Reading substitutions in a minibinder against a DUF1844 protein

The starting design is a 93-residue helical minibinder, modelled against a helical face of a DUF1844 domain-containing protein from Microbacterium. All structures and changes in binding described here are computed, not measured.

Target sequence: MADISAWRVNDVVAFEAMRESATMLTALLLHGSTDGRQTLSGAIDEVTKLRESVLKTDSDDRAEVSRLAKSIERRIVQLRDSQP

Starting design: PALARVRARLEEFIRKTRSPRARAMFEKIMRFLVRNAGKPNATKRFLRFLNSQYPSFLEEIRESGEESEEEREEIDAFEDLALALYAILAEDD

The two are predicted to dock like this:
Amino acid sequence: MADISAWRVNDVVAFEAMRESATMLTALLLHGSTDGRQTLSGAIDEVTKLRESVLKTDSDDRAEVSRLAKSIERRIVQLRDSQP
Amino acid sequence: PALARVRARLEEFIRKTRSPRARAMFEKIMRFLVRNAGKPNATKRFLRFLNSQYPSFLEEIRESGEESEEEREEIDAFEDLALALYAILAEDD
Repeated sequence: MADISAWRVNDVVAFEAMRESATMLTALLLHGSTDGRQTLSGAIDEVTKLRESVLKTDSDDRAEVSRLAKSIERRIVQLRDSQP
Repeated sequence: PALARVRARLEEFIRKTRSPRARAMFEKIMRFLVRNAGKPNATKRFLRFLNSQYPSFLEEIRESGEESEEEREEIDAFEDLALALYAILAEDD
């Protein structure tokens, strides 16, 4: 009984880690728009789409959680590399 | 102008939020808006302030050390506020 609960907890941990990354990406997108690197309208659009993607993702869908997490991390790296 | 719409939307967020910590942060933002509304470059000053507060607020929540649904709600509420205010400011451009 407890063992089944344990692997369900791992799904929850993975989902929450992805949400934390999404929160970080949101902050980076909005900050970048004020540095003149990205239009404010473009940053808002990307954050809105990101939030919709997170809301649509089922925490039990490990493949989708993983795919979205990788996409978010890739975007974070891009934003950090684009600012000297 | 855009800052009048910002103020109206921020008042709505202050009234509607259930979180005391989120409300305190929103009121901090309101105080800055009111104090600086008549100064040169008020919109640019406000945008710069909002940007400085967003990361600081997130860090403050994380440093509290409590993982809870309440903290998630606070983060979501601030994201909702930020998107709403930034959208108004983007329309001004």

The binder rests its third and fourth helices on the target. From helix 3, Asn51 hydrogen-bonds to target Thr34, Tyr54 lies against Thr26, Ala27 and Leu30, and Leu58 meets Thr23. From helix 4, Leu83 covers target Val47 and Arg51, Tyr86 sits among Leu30, Leu40 and Ile44, and Ala90 touches Leu40. Salt bridges join binder Arg62 to target Glu20, Arg72 to Glu16, Asp76 to Arg19, and both Glu79 and Asp80 to Arg51.

Every substitution is in the binder. Each variant is built on and compared with the current lead, initially the starting design.

Should the variant with Leu47Ile, Tyr54Phe and Leu83Pro be considered a downgrade from the current lead?

Result: Yes, a large predicted downgrade, with no reliable placement on the target. Leu47 only grazes target Thr34, but Tyr54 and Leu83 both supply packing. Proline at 83 is the likeliest culprit, since it lacks the backbone NH that a helix needs, though the three changes cannot be separated.

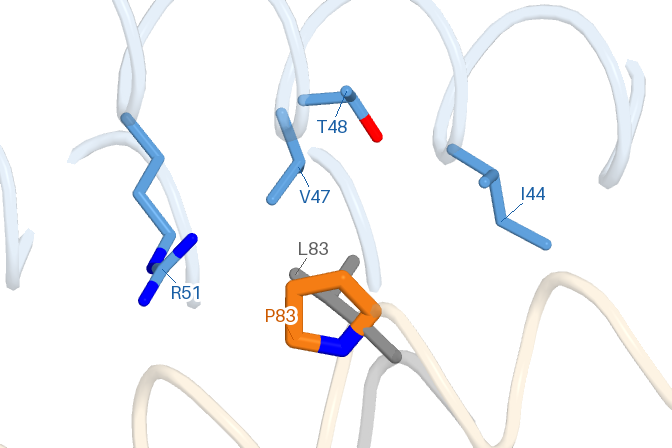
Leu83Pro near target Ile44, Val47, Thr48 and Arg51, with the old side chain in gray, the new one in orange and target residues in blue. Only one of the repeated predictions is pictured each time, with dashes for its possible hydrogen bonds; only those that persist from model to model count as bonds in the text.

What effect does Arg7Val have on how well the binder recognises the target?

Result: Predicted recognition suffers badly, and the binding position becomes uncertain. Arg7, in helix 1, has no lasting contact with the target, so contacts do not explain this. Valine's weaker preference for helices may unsettle the fold.

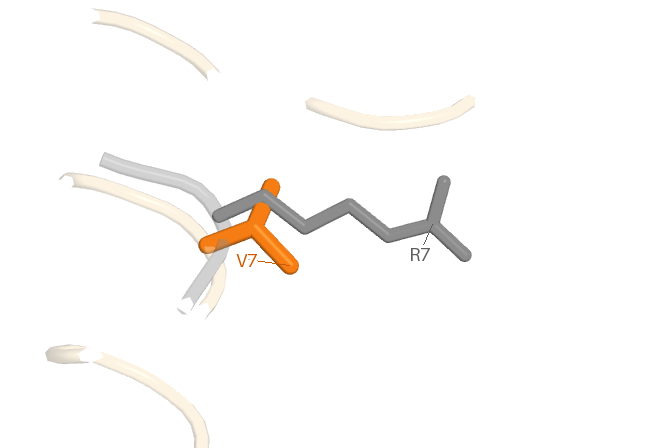
Arg7Val, with no target residue close enough to draw.

Does Ala90Arg give better predicted affinity than the current lead has?

Result: No, poorer predicted affinity, and no trustworthy model of the complex. Ala90 tucks a methyl group against target Leu40, and a long, charged arginine probably suits that nonpolar spot less well.

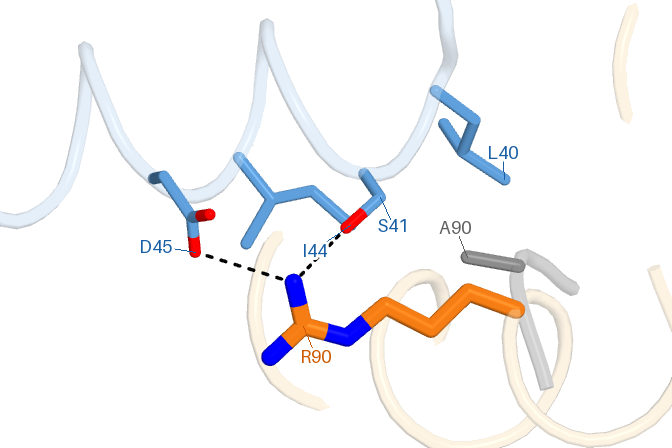
Ala90Arg beside target Leu40, Ser41, Ile44 and Asp45.

Is the variant with Leu47Arg, Arg62His and Glu79Phe expected to hold the target more tightly?

Result: Seemingly not; its predicted grip loosens sharply, and no convincing arrangement emerges. The substitutions remove the charged partners of target Glu20 and Arg51 at binder positions 62 and 79, and put a charge at the edge of the interface at 47. Any of these could contribute.

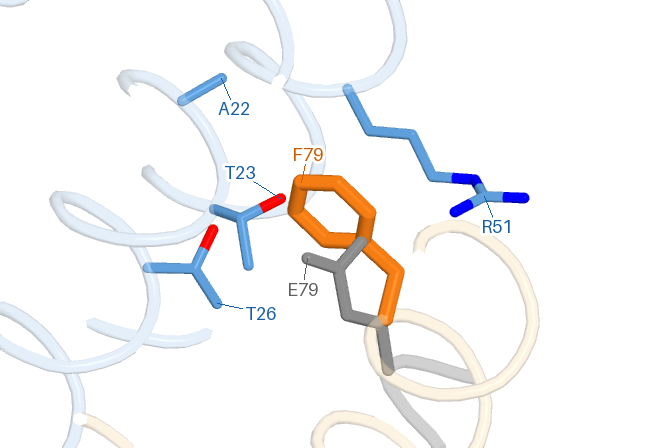
Glu79Phe near target Ala22, Thr23, Thr26 and Arg51.

Would the model class Glu79Leu as affinity-enhancing, affinity-reducing or neutral?

Result: Affinity-reducing, by prediction, with the placement in doubt. Here position 79 changes alone. Leucine, like phenylalanine before it, cannot form a salt bridge with target Arg51, which suggests that the negative charge is useful.

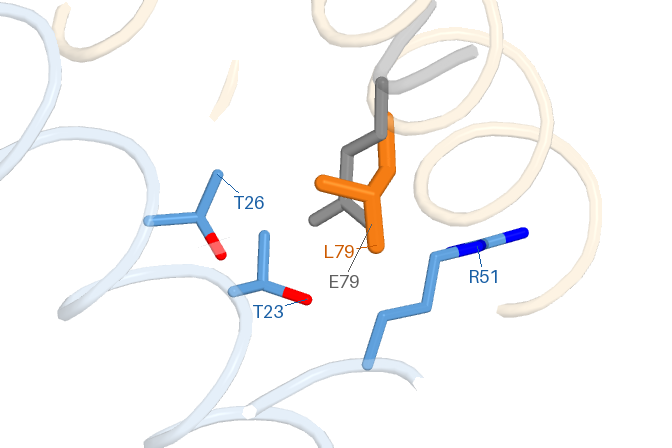
Glu79Leu near target Thr23, Thr26 and Arg51.

Is the combination of Leu58Phe, Arg72Ser and Ile75Leu a downgrade?

Result: Yes, a steep predicted downgrade, without a dependable binding position. Serine is too short and uncharged to replace Arg72, which lies along target Glu16 and Arg19 and pairs with the glutamate. The other two changes reshape the surface facing target Thr23, where Leu58 rests and Ile75 brushes past. The blame cannot be divided.

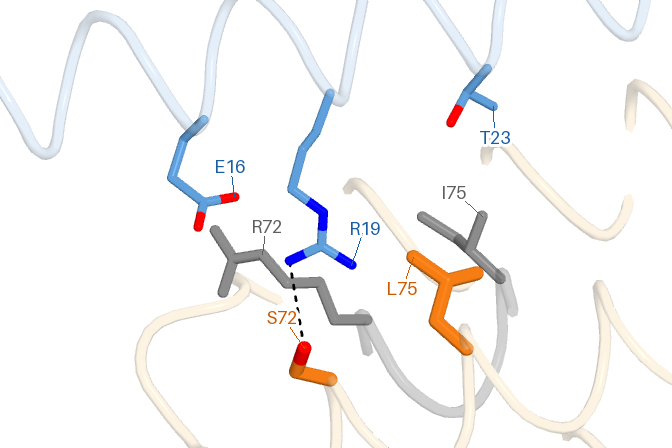
Arg72Ser and Ile75Leu near target Glu16, Arg19 and Thr23.

How do Leu83Ile, Ala87Val and Ala90Gln together affect recognition?

Result: Predicted recognition suffers greatly, and the complex cannot be modelled with confidence. The original residues line helix 4 opposite target Val47, Ile44 and Leu40, respectively. Two side chains branched close to the backbone and a larger polar one may keep the helix from lying flat.

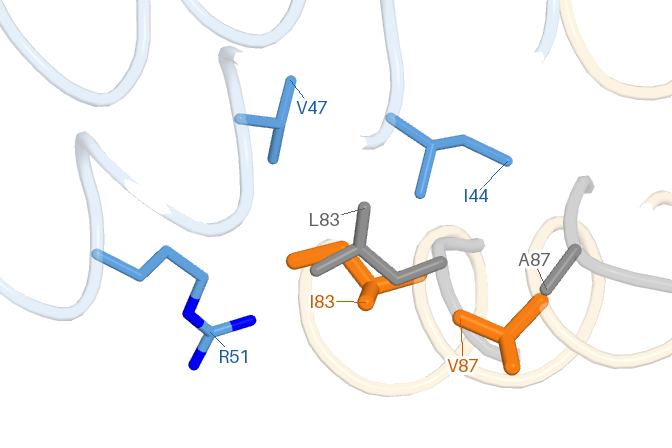
Leu83Ile and Ala87Val opposite target Ile44, Val47 and Arg51.

Does Pro55Ala improve on the predicted affinity of the current lead?

Result: Yes, much better predicted affinity. Neither residue at 55 makes steady contact with the target, but alanine may let helix 3 settle more regularly. Binder Asn51 and Tyr86 both gain hydrogen bonds to the backbone of target Leu30, and Asn51 also leans on that residue, while Ala90 leaves Leu40. This variant becomes the current lead.

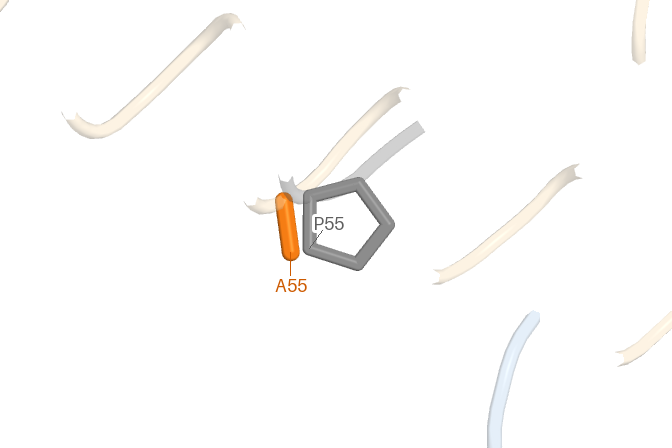
Pro55Ala, with no target residue near enough to show.

Is the Tyr86Gln variant expected to hold on more tightly?

Result: Seemingly not; its predicted grip loosens greatly. Tyr86 fits its ring among target Leu30, Leu40 and Ile44 and hydrogen-bonds to Ser33 and the Leu30 backbone. Glutamine still touches both leucines but loses Ile44 and both bonds. New contacts elsewhere, including a hydrogen bond from binder Glu79 to target Thr26, do not compensate.

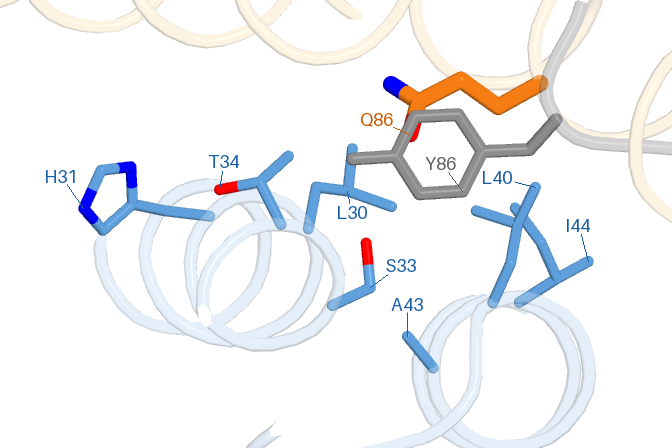
Tyr86Gln among target Leu30, Ser33, Leu40 and Ile44.

Is Leu47Asp predicted to be affinity-enhancing, affinity-reducing or neutral?

Result: Strongly affinity-reducing in the model, which finds no reliable placement. Leu47 only skims target Thr34 and Leu40, so lost contacts explain little. Aspartate forms helices poorly and is costly to bury, so it may disturb the binder itself.

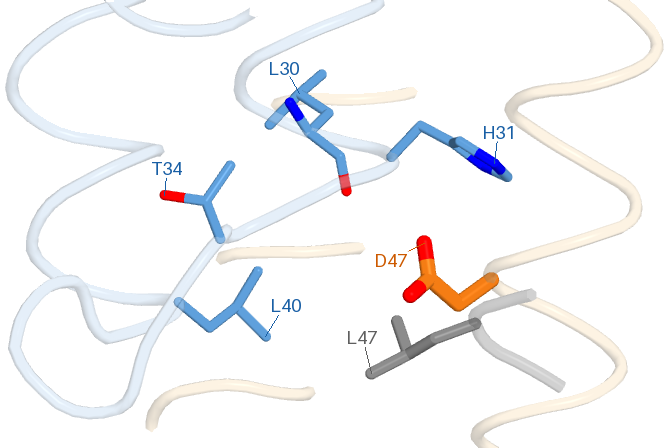
Leu47Asp near target Leu30, His31, Thr34 and Leu40.

Should Asp93Tyr be considered a downgrade from the current lead?

Result: Yes, a large predicted downgrade. The binder's last residue goes from scarcely reaching target Leu40 to resting against it. That looks like a gain, so the contacts leave the outcome unexplained.

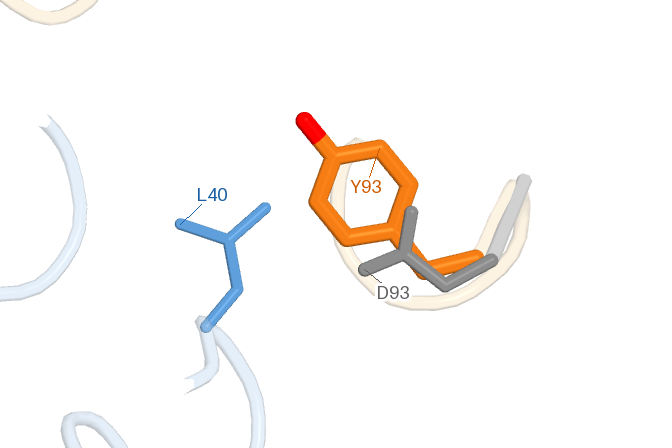
Asp93Tyr beside target Leu40.

What do Lys44Leu and Ser52Lys do to recognition of the target?

Result: Predicted recognition improves. Lys44 hardly reaches target Thr34, whereas leucine settles against it, a plausible match for threonine's methyl group. Position 52 stays out of contact. Binder Arg48 also meets Thr34 and Ile75 meets Thr23, although Asn51 loses its backbone hydrogen bond and Arg72 its salt bridge. Neither substitution can be credited alone, and both pass into the current lead.

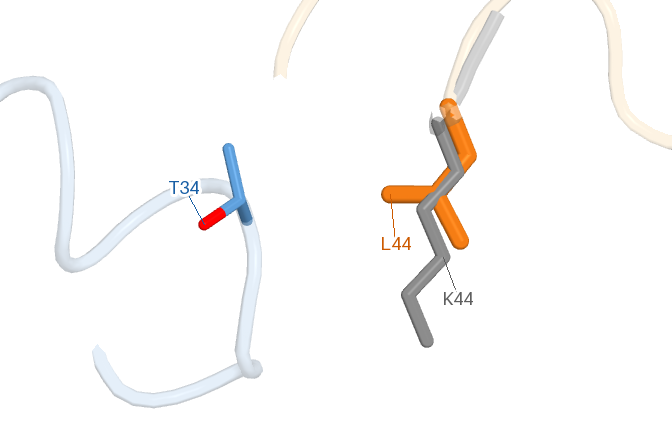
Lys44Leu beside target Thr34.

On this new background, does Tyr86Gln give better predicted affinity?

Result: No, much poorer predicted affinity. Glutamine again gives up target Ile44 and both hydrogen bonds. Binder Asn51 regains its bond to the Leu30 backbone, but Leu44 leaves target Thr34, and Arg62 comes close to the like charge of target Arg80. The repeat strengthens the case for tyrosine.

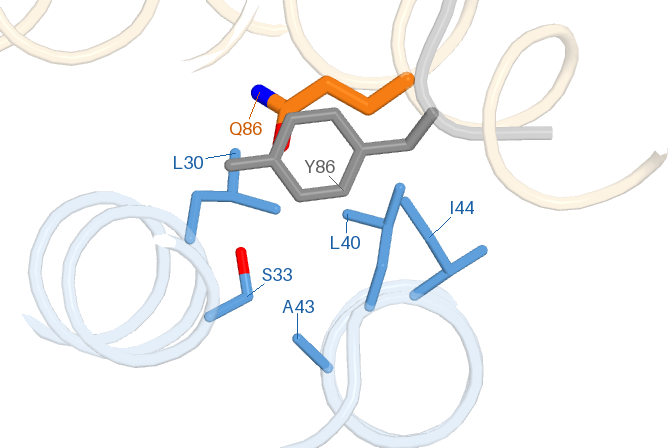
Tyr86Gln facing target Leu30, Ser33, Leu40, Ala43 and Ile44.

Is the variant with Arg72Asp and Asp93Met expected to grip more tightly?

Result: Seemingly not; its predicted hold is far weaker and its position uncertain. Aspartate might seem a better neighbour for target Arg19, but Arg72 lies along that residue and hydrogen-bonds to Thr23, and a short acid probably cannot do both. The change at 93 may also matter, since tyrosine there was costly.

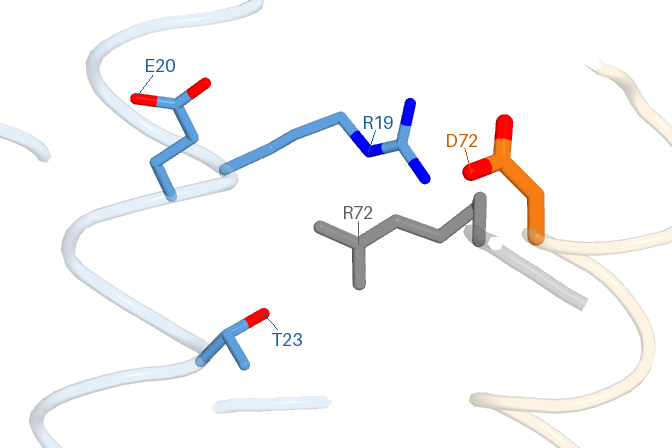
Arg72Asp near target Arg19, Glu20 and Thr23.

How would the model classify Asn51Val: affinity-enhancing, affinity-reducing or neutral?

Result: Neutral, by prediction. Valine keeps the contact with target Leu30 and adds His31. Binder Leu47 reaches target Leu40 and Arg72 recovers its salt bridge to Glu16, while Arg72 and Ile75 lose their hold on Thr23. The exchanges appear to balance, and the current lead keeps Asn51.

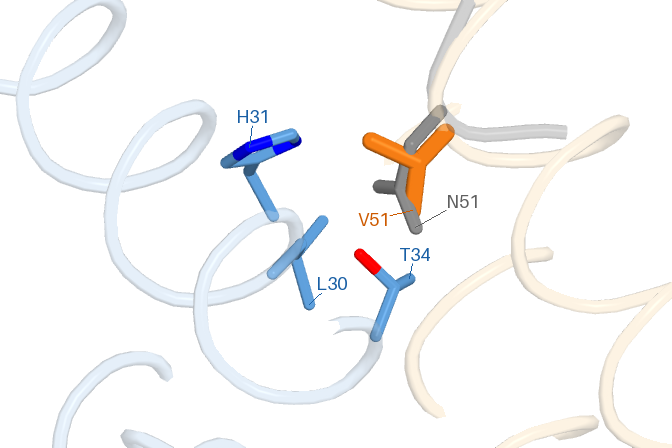
Asn51Val near target Leu30, His31 and Thr34.

Is the variant with Asn51Val, Ala77Gly and Tyr86Gln a downgrade?

Result: Yes, a severe predicted downgrade. The binder sits differently, and none of the three positions keeps steady contact with the target. Val51 is tolerated alone and Gln86 is not, so losing the tyrosine could be enough. Glycine at 77, away from the interface, may also loosen helix 4.

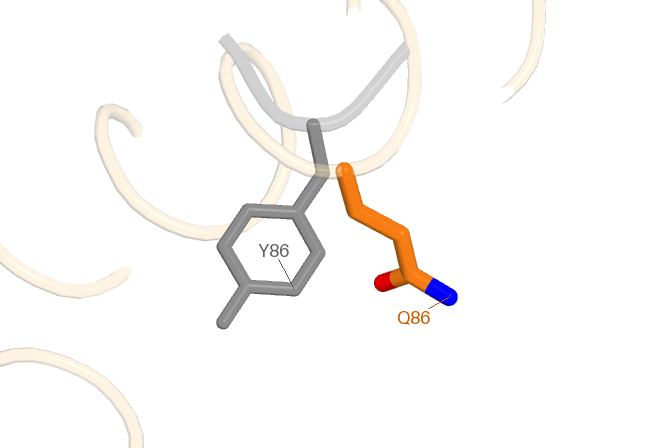
Tyr86Gln with the old binder laid onto the new pose and no target residue close enough to draw.

What effect does Arg62Leu have on recognition?

Result: Predicted recognition suffers. In the current lead Arg62 only grazes target Met24, while leucine presses against Thr23 and Met24. The binder shifts, gaining contacts with target Thr26, Leu30 and Ser33 but pulling its Leu44 and Arg48 off Thr34 and its Tyr54 off Ala27. The new packing seems not to repay that movement.

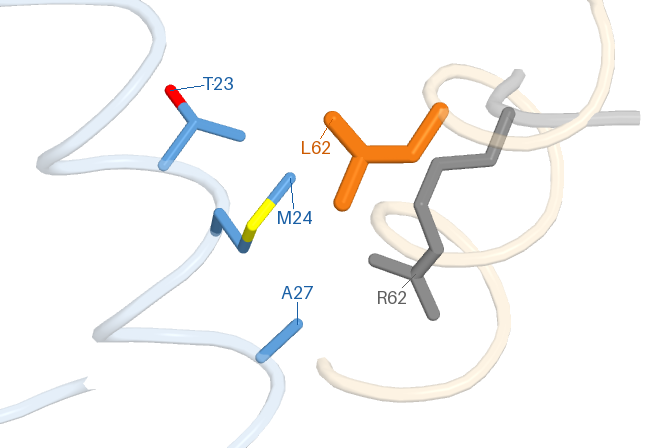
Arg62Leu near target Thr23, Met24 and Ala27, with the old binder laid onto the new pose.

Do Ser68Asp and Tyr86His give better predicted affinity than the current lead has?

Result: No, far poorer predicted affinity. Loop position 68 stays clear of the target. Histidine keeps a ring against target Leu30, Leu40 and Ile44 but makes neither of tyrosine's hydrogen bonds, and new backbone bonds from binder Arg48 and Asn51 do not make up for it. As with glutamine, the hydroxyl's reach seems to be missed, though Asp68 could contribute.

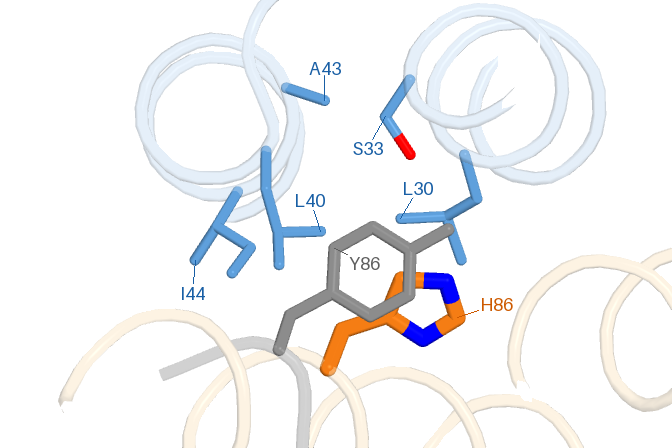
Tyr86His among target Leu30, Ser33, Leu40, Ala43 and Ile44.

Is the variant with Tyr54Phe, Glu73Lys and Asp80Gln expected to hold on more tightly?

Result: Seemingly yes; its predicted grip tightens. Tyr54 touches only target Ala27 in the current lead, while phenylalanine also reaches Leu30, a suitably nonpolar partner. Gln80 gives up the salt bridge to target Arg51 and Leu83 loses contact with it, but binder Asp76 now pairs with that arginine. Position 73 makes no steady contact. The three substitutions are carried forward together, with their separate effects unknown.

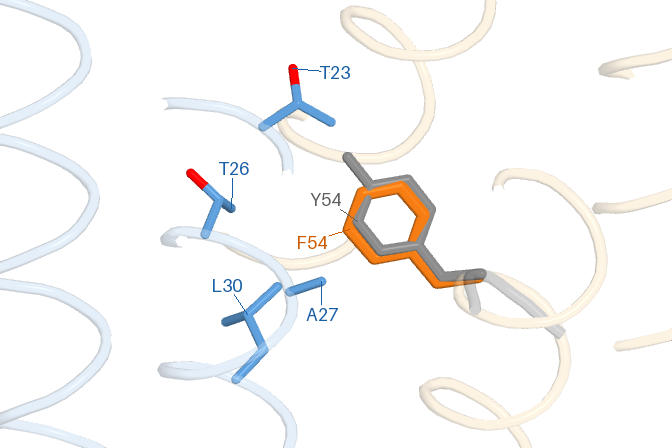
Tyr54Phe near target Thr23, Thr26, Ala27 and Leu30.

This last variant is the best design overall. It carries Lys44Leu, Ser52Lys, Tyr54Phe, Pro55Ala, Glu73Lys and Asp80Gln, has a confidently modelled interface, and is predicted to bind far better than the starting design.

Final design: PALARVRARLEEFIRKTRSPRARAMFEKIMRFLVRNAGKPNATLRFLRFLNKQFASFLEEIRESGEESEEERKEIDAFEQLALALYAILAEDD

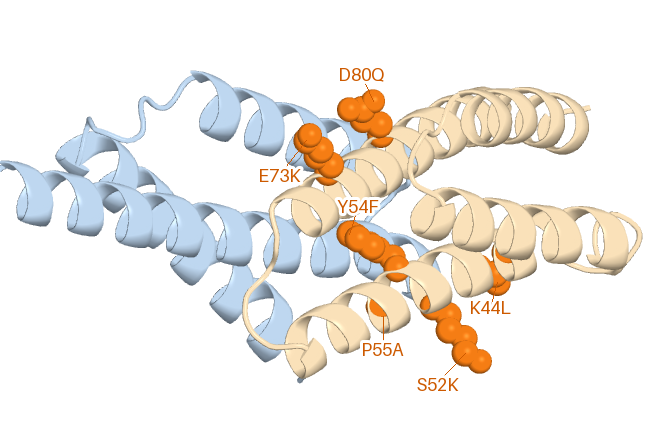
The final complex, with the target in pale blue, the binder in pale orange and side chains that differ from the start as orange spheres.

For this target, the predictions favor tyrosine at binder position 86, with its ring among target Leu30, Leu40 and Ile44 and hydrogen bonds to Ser33 and the Leu30 backbone. Around it they favor nonpolar packing: binder Leu83 on target Ile44 and Val47, Phe54 on Ala27 and Leu30, Leu58 and Ile75 on Thr23, and Leu44 on Thr34, alongside Arg48. Position 51 accepts asparagine or valine.

Among charged residues, they favor acids at binder 76 and 79 facing target Arg51, and the long Arg72 reaching target Glu16. The acid at 80 appears dispensable. Alanine is strongly preferred to proline at 55, although it makes no steady contact.

The predictions argue against glutamine or histidine at 86, a charge at 47, a nonpolar residue at 79 and bulky replacements at 90 or 93. They also warn against valine at 7, far from the interface, and against added packing that moves the whole binder, as leucine does at 62.